# Nanobody substitutions against a DUF1488 domain protein

The target is a DUF1488 domain-containing protein from Bradyrhizobium.

Target sequence: MIEFPNHSRSYDQTRRAVRFWGHDSAIEASFFIDEGALKRIQPDARPDESGFLNAFDSNRDAICAAAARIYVRGSRGSYNLVAANF

Starting nanobody, numbered sequentially along the chain: EVQLQASGGGLVQAGGSLRLSCAASRSLFNVFKSGWYRQAPGKQRELVASIFGDGDTYYPDSVKGRFAISRDNAENTVYLQMNSLKPEDTAVYYCNTDLLDDRRFWGQGTQVTVSS

The two are predicted to dock like this:
């Protein structure tokens, strides 16, 4: 249903989260995974932007699977992944 | 603030081609993604192409293989090459840009009409 064919991502300092993007055909979905979730997934992640981006890249499949579980077609806005989702 | 101006629309016969341009009022080097969307009367606006900051692209199946998005950072312009046009492609086409800081900007639309 929702897919994550694009590996593009960025760190959002204000949200303290990594932004990534999913597609459900012509429907887009914006996702954020916060630092708490990234630390849960990879406890040795460096606590800076590059460390969190590396943690995201290294665990992308699991993060996208979690994103797919919370995705709801027709819902608007961004989705947030937190530690409880892992 | 980024102002976006879409252009290049027009009337074209089925099977024909058009190239849309989306000129930005300032640099697009620091963006998360740019996209082209279309809206036909009575329908919701839908994505037809995305280009991400790293150059990766996405197309829904309805246009994949026929449309190509590209970006010229020196010209601050995003393009949509539309080939093998069908009457179903008739719509107002809009461009947008999402910045890294989550601000989103839209251009005014350009009409594309594909006749049989």
């Amino acid at each position: 249903m929702i897919e994550f064919p694009n590996h593009s991502r960025s760190y959002d300092q204000t949200r303290r989260a990594v932004r990534f993007w999913g597609h459900d055909s012509a429907i887009e979905a914006s996702f954020f995974i916060d630092e708490g979730a990234l630390k849960r997934i990879q406890p040795d992640a460096r606590p800076d932007e590059s460390g969190f981006l590396n943690a995201f890249d290294s665990n992308r499949d699991a993060i996208c699977a979690a994103a797919a579980r919370i995705y709801v077609r027709g819902s608007r806005g961004s989705y947030n992944l937190v530690a409880a989702n892992f | 603030e980024v102002q976006l101006q879409a252009s290049g629309g027009g009337l074209v016969q089925a099977g024909g081609s058009l190239r849309l341009s989306c000129a930005a009022s300032r640099s697009l080097f620091n963006v998360f993604k740019s996209g082209w969307y279309r809206q036909a009367p009575g329908k919701q606006r839908e994505l037809v192409a995305s280009i991400f900051g790293d150059g990766d692209t996405y197309y829904p199946d309805s246009v994949k293989g026929r449309f190509a998005i590209s970006r010229d950072n020196a010209e601050n312009t995003v393009y949509l090459q539309m080939n093998s046009l069908k009457p179903e492609d008739t719509a107002v086409y809009y461009c947008n840009t999402d910045l890294l800081d989550d601000r989103r900007f839209w251009g005014q639309g350009t009409q594309v009409t594909v006749s049989s």

All structures and binding effects described here are computed predictions, not laboratory measurements.

## Contacts from the three CDRs

Binder Y58, in CDR2, packs against target P5 and H23 and hydrogen-bonds to the S25 backbone. How does Y to H at position 58 affect the predicted bound state?

It is greatly destabilised, and no reliable pose emerges. Histidine's smaller ring probably cannot span the same partners. The starting design remains the incumbent, the best so far.

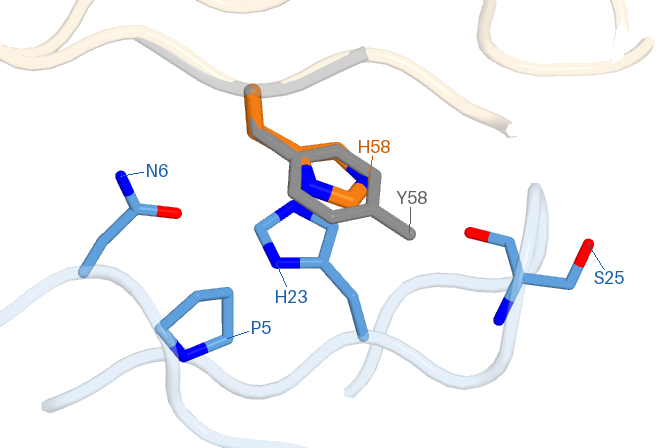
Y to H at position 58, overlaid on the earlier pose near target P5, H23 and S25, with the old side chain gray, the new orange and target residues blue. Only one of the repeated predictions is pictured each time, with dashes for its possible hydrogen bonds; only those that persist from model to model count as bonds in the text.

In CDR1, K33 packs on target W21 and forms a salt bridge with E28; in CDR2, T57 makes a backbone hydrogen bond with target N6. With K to R at position 33 and T to H at position 57, is the variant predicted to hold on as well?

Yes, and even better, so both substitutions carry forward. R33 keeps lysine's contacts and adds packing on E28, while H57 keeps the backbone bond. Arginine's broad, charged tip may suit this site, but neither substitution is tested alone.

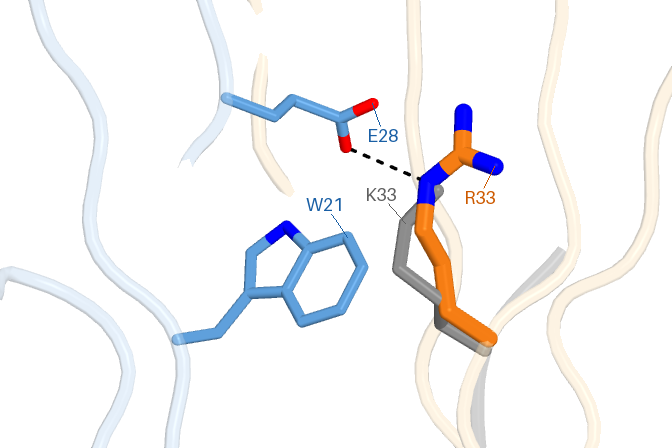
K to R at position 33, with target W21 and E28.

L100, in CDR3, only grazes target S10, D12 and R19. Does L to P at position 100 make a better predicted binder?

No, a worse one. Proline grazes the same residues plus target F32. Elsewhere, binder F32 loses target S8, and binder L47 and S50 lose target E28, suggesting an indirect shift in how the nanobody sits.

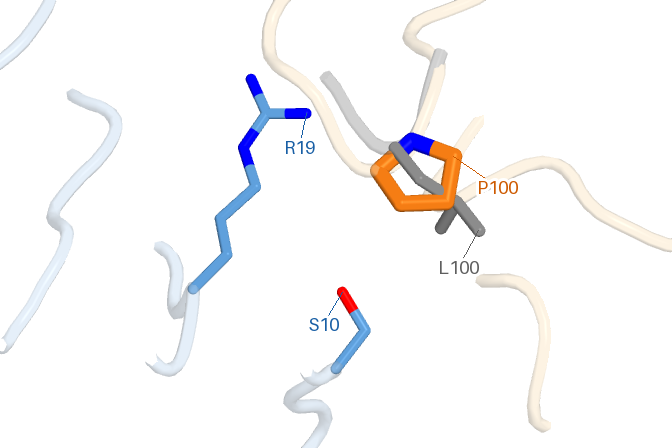
L to P at position 100, with target S10 and R19.

F52, in CDR2, lies against target N6, S8, W21 and H23. What does F to L at position 52 do to the modelled bound state?

It destabilises it severely. Leucine misses H23, and although binder D98 gains a salt bridge with target R19, binder F32 and Y37 lose packing. A branched side chain probably fits this partly aromatic patch less well than a flat ring.

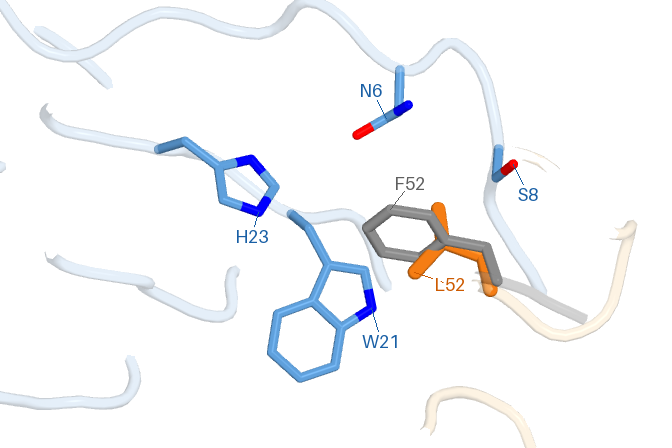
F to L at position 52, with target N6, S8, W21 and H23.

D98, in CDR3, rests against target W21. With D to N at position 98, is the variant expected to hold on as well?

No, far less well, and its placement is uncertain. Asparagine is similar in size but neutral, so the charge may matter, perhaps because target R19 is nearby. The W21 contact alone does not explain the result.

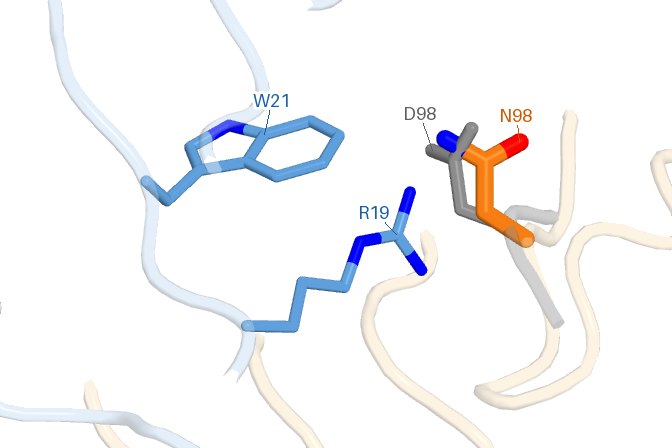
D to N at position 98, overlaid on the earlier pose near target R19 and W21.

## The CDR2 face and CDR3

Does F to T at position 52, replacing the ring that covers target N6, S8, W21 and H23, improve predicted binding?

No, it makes it much worse, with no dependable pose. Small, polar threonine probably leaves much of the patch uncovered.

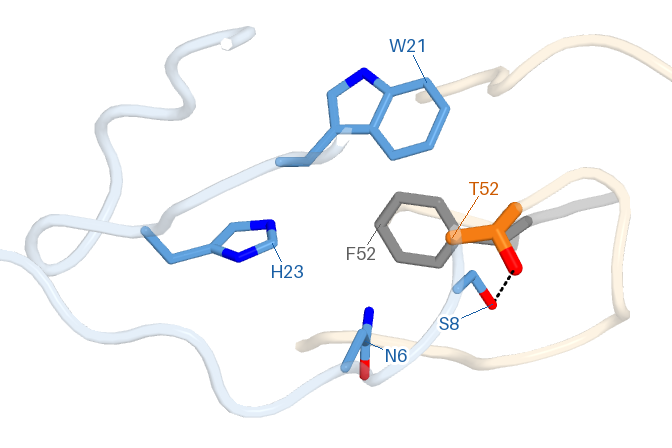
F to T at position 52, with target N6, S8, W21 and H23.

Binder Y58 contacts target P5, H23 and S25, while L100 brushes S10, D12 and R19. How do Y to Q at position 58 and L to E at position 100 affect the computed bound state?

It is strongly destabilised, and no clear pose is found. Losing tyrosine is a plausible cause, given the histidine variant, but the two effects cannot be separated.

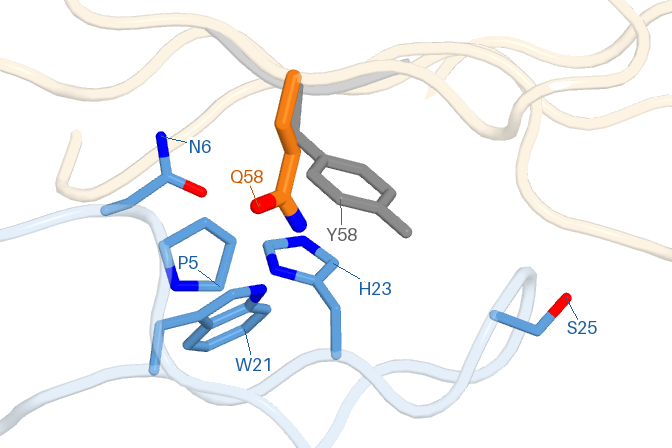
Y to Q at position 58, overlaid on the earlier pose near target P5, H23 and S25.

With only Y to N at position 58, replacing the side chain that meets target P5, H23 and S25, is the variant predicted to hold on as well?

No, much less well, and it has no convincing placement. Asparagine can hydrogen-bond, but probably lacks the necessary reach and packing surface.

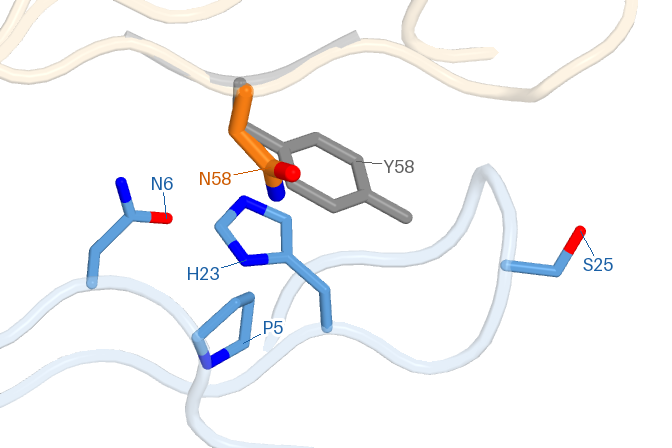
Y to N at position 58, overlaid on the earlier pose near target P5, H23 and S25.

D102, in CDR3, forms salt bridges with target R15 and R19, packs on R19 and target F32, and hydrogen-bonds to S30 and S78. Does D to H at position 102 make a better predicted binder?

No, a far worse one. The nanobody adopts a different pose, with H102 against target L53, N54 and D57 and hydrogen-bonded to D57. Removing the negative charge beside the arginines probably unseats the original arrangement.

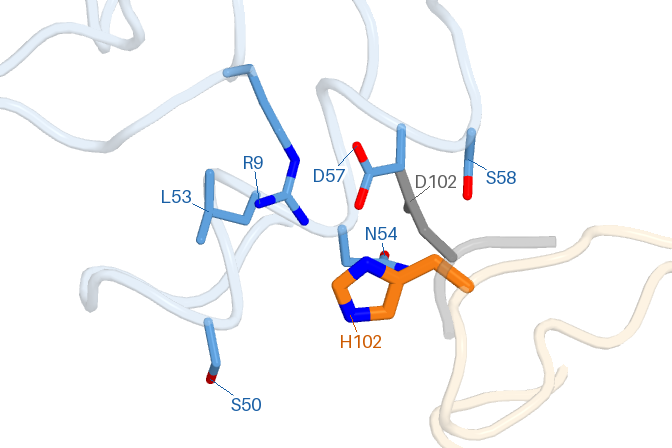
D to H at position 102, with the old binder overlaid on the new pose near target L53, N54 and D57.

Binder F52 covers target N6, S8, W21 and H23, and Y58 meets P5, H23 and S25. What do F to L at position 52 and Y to I at position 58 do to the predicted bound state?

They destabilise it greatly, leaving no trustworthy pose. Both rings beside H23 are gone, and the leucine is already very costly alone.

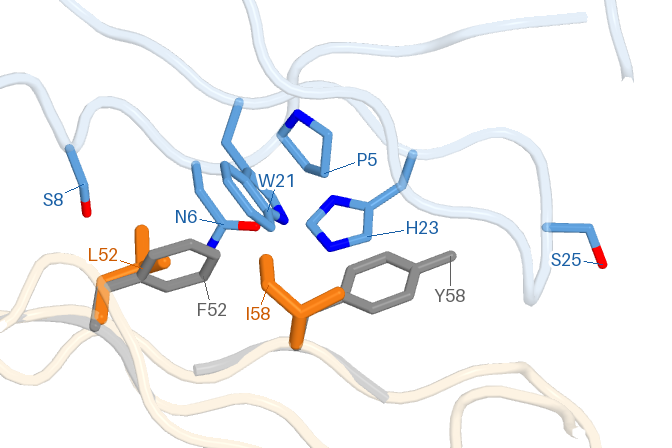
F to L at position 52 and Y to I at position 58, overlaid on the earlier pose near target P5, W21 and H23.

With Y to G at position 58, where tyrosine contacts target P5, H23 and S25, is the variant expected to hold on as well?

No, far less well, and the model cannot place it reliably. Glycine offers no side chain for packing and may also loosen the backbone.

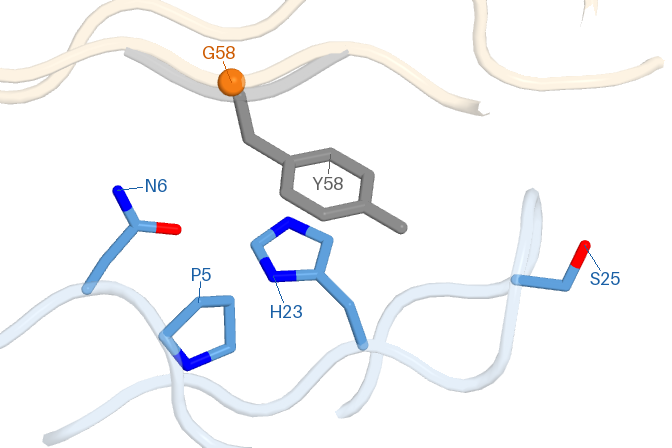
Y to G at position 58, overlaid on the earlier pose near target P5, H23 and S25.

In CDR2, D54 packs on and hydrogen-bonds to target S8, while H57 makes a backbone bond with N6. Do D to P at position 54 and H to T at position 57 improve predicted binding?

No, it becomes much worse, without a credible pose. Threonine makes the N6 bond in the starting design, so suspicion falls on proline, which lacks a polar side chain and constrains the turn. Its effect is not isolated, however.

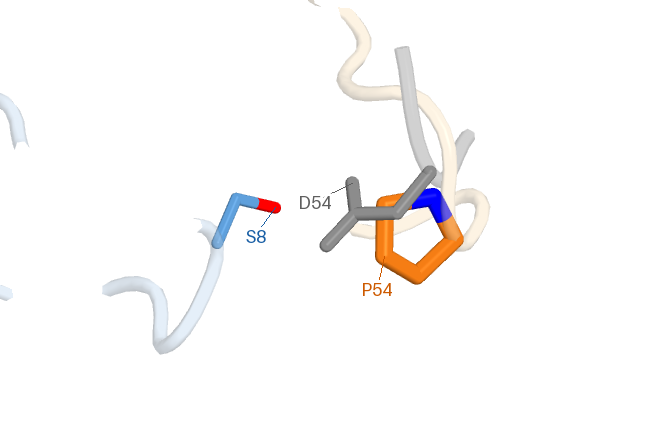
D to P at position 54, with target S8.

How does Y to I at position 58 alone, in place of the tyrosine against target P5, H23 and S25, affect the modelled bound state?

It is heavily destabilised, and the pose is unresolved. Isoleucine is hydrophobic, but has neither a flat face nor a hydroxyl for the S25 backbone.

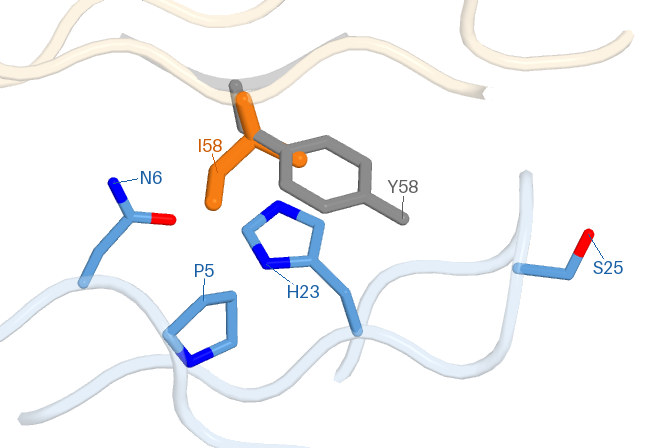
Y to I at position 58, overlaid on the earlier pose near target P5, H23 and S25.

With Y to L at position 58, at that same contact with target P5, H23 and S25, is the variant predicted to hold on as well?

No, much less well, again with no reliable placement. Moving the branch point does not help; the site appears to need tyrosine's combination of ring, length and hydroxyl.

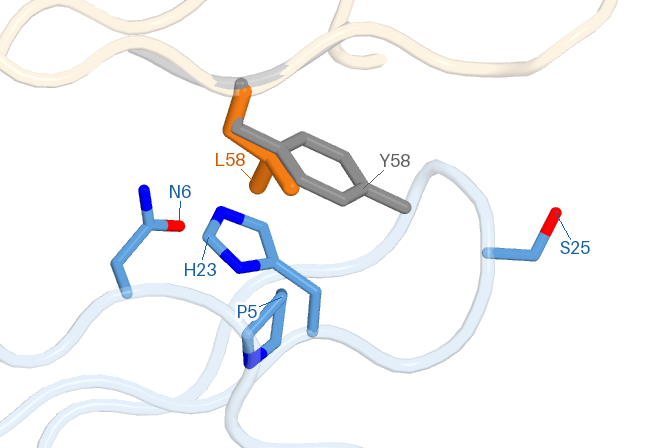
Y to L at position 58, overlaid on the earlier pose near target P5, H23 and S25.

## Around target S10, R19 and W21

Binder L100 lightly touches target S10, D12 and R19. Does L to Q at position 100 make a better predicted binder?

No, a worse one. Glutamine gains a hydrogen bond to S10, but the contacts with target S8 and E28 that proline disturbed are lost again. In this incumbent, replacing leucine seems to unsettle other parts of the interface.

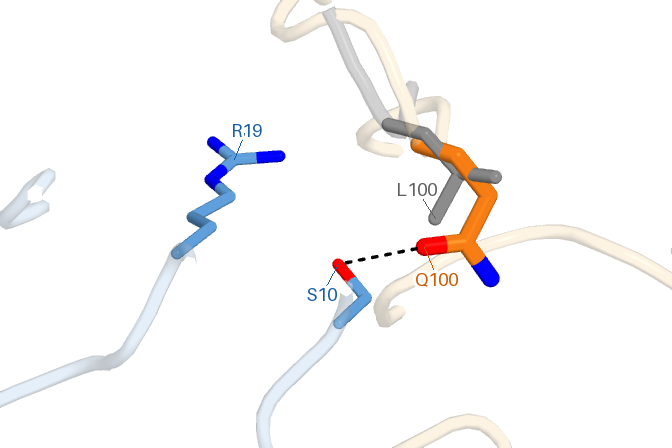
L to Q at position 100, with target S10 and R19.

Binder F32, in CDR1, packs against target S8, R9, S10, R19, F20 and W21. What does F to E at position 32 do to the predicted bound state?

It stabilises it, and this variant becomes the incumbent. E32 still packs on S10, R19 and W21, and adds a hydrogen bond to S10 and a salt bridge with R19. Binder D98 also pairs with R19, while Y37 loses target E28 and H57 loses N6. Matching this polar, positive patch probably outweighs the lost contacts.

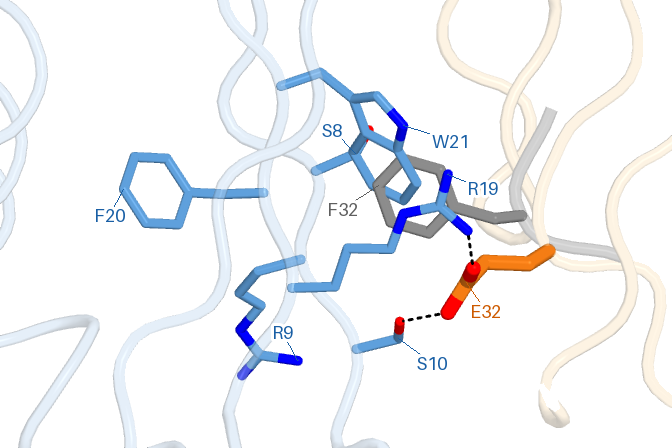
F to E at position 32, with target S10, R19 and W21.

Binder F52 now packs on target N6, S8 and W21. With F to Y at position 52, is the variant expected to hold on as well?

Yes, about as well, so the incumbent stays. Tyrosine keeps the packing and adds hydrogen bonds to target H23 and E28. The ring seems to be what matters; the new bonds may only repay the cost of removing water from the hydroxyl.

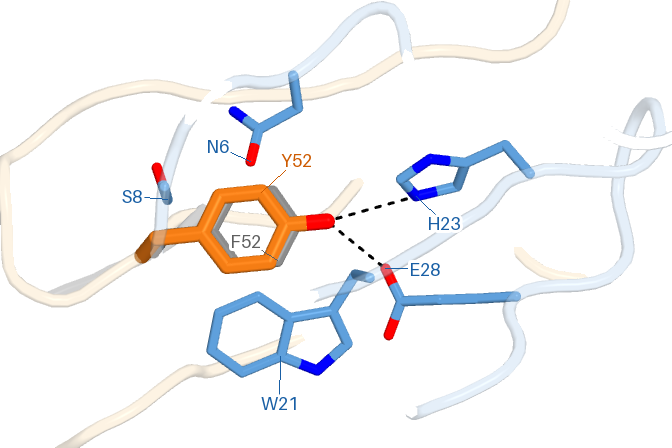
F to Y at position 52, with target W21, H23 and E28.

With binder E32 in place, L100 skims target S10, Y11 and D12. Does L to P at position 100 now make a better predicted binder?

Yes, it does, and it is kept. Proline makes no lasting target contact. Binder H57 regains its bond to target N6 and D98 packs on R19, though E32 loses packing on R19 and nears the like-charged D12. Proline probably acts through loop shape, with an effect that depends on whether position 32 is phenylalanine or glutamate.

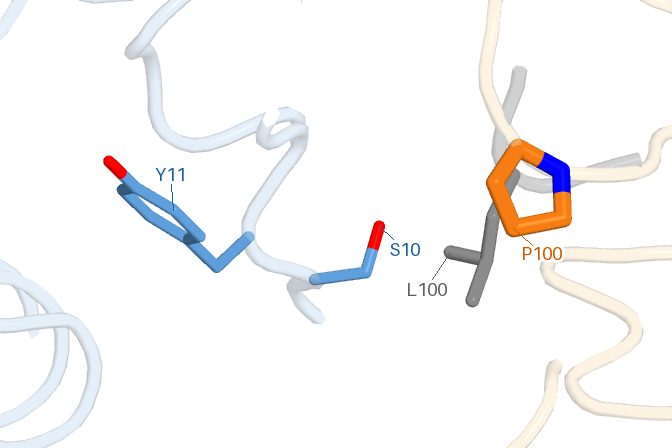
L to P at position 100, with target S10 and Y11.

## What the target wants

The best design carries E32, R33, H57 and P100. It is predicted to bind far better than the start, with a confidently modelled interface.

Its sequence: EVQLQASGGGLVQAGGSLRLSCAASRSLFNVERSGWYRQAPGKQRELVASIFGDGDHYYPDSVKGRFAISRDNAENTVYLQMNSLKPEDTAVYYCNTDLPDDRRFWGQGTQVTVSS

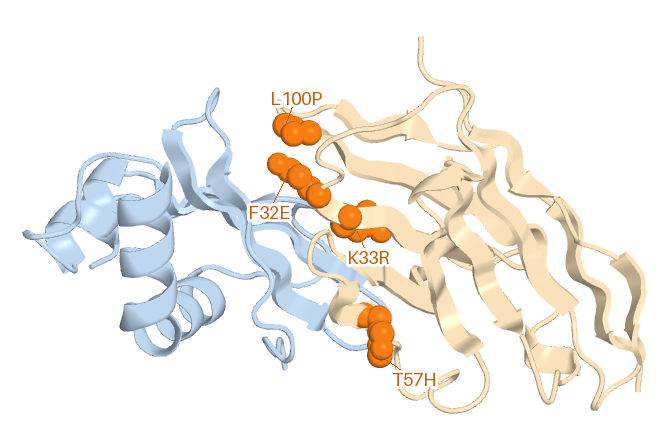
The whole complex, with the target pale blue, the binder pale orange and side chains that differ from the start as orange spheres.

The predictions favor aromatic residues in CDR2: tyrosine at 58 against target P5, H23 and S25, and phenylalanine or tyrosine at 52 beside W21. They favor acidic residues at binder positions 32, 98 and 102, facing target R19 and R15, and a positive residue at 33 against W21 and E28. Arginine there is supported only together with H57, and D54 is worth keeping for its bond to target S8.

The predictions argue against smaller or aliphatic replacements at 52 and 58, and against removing the charge at 98 or 102. They favor proline at 100 only with E32 present, so a substitution is best judged within the design that will carry it.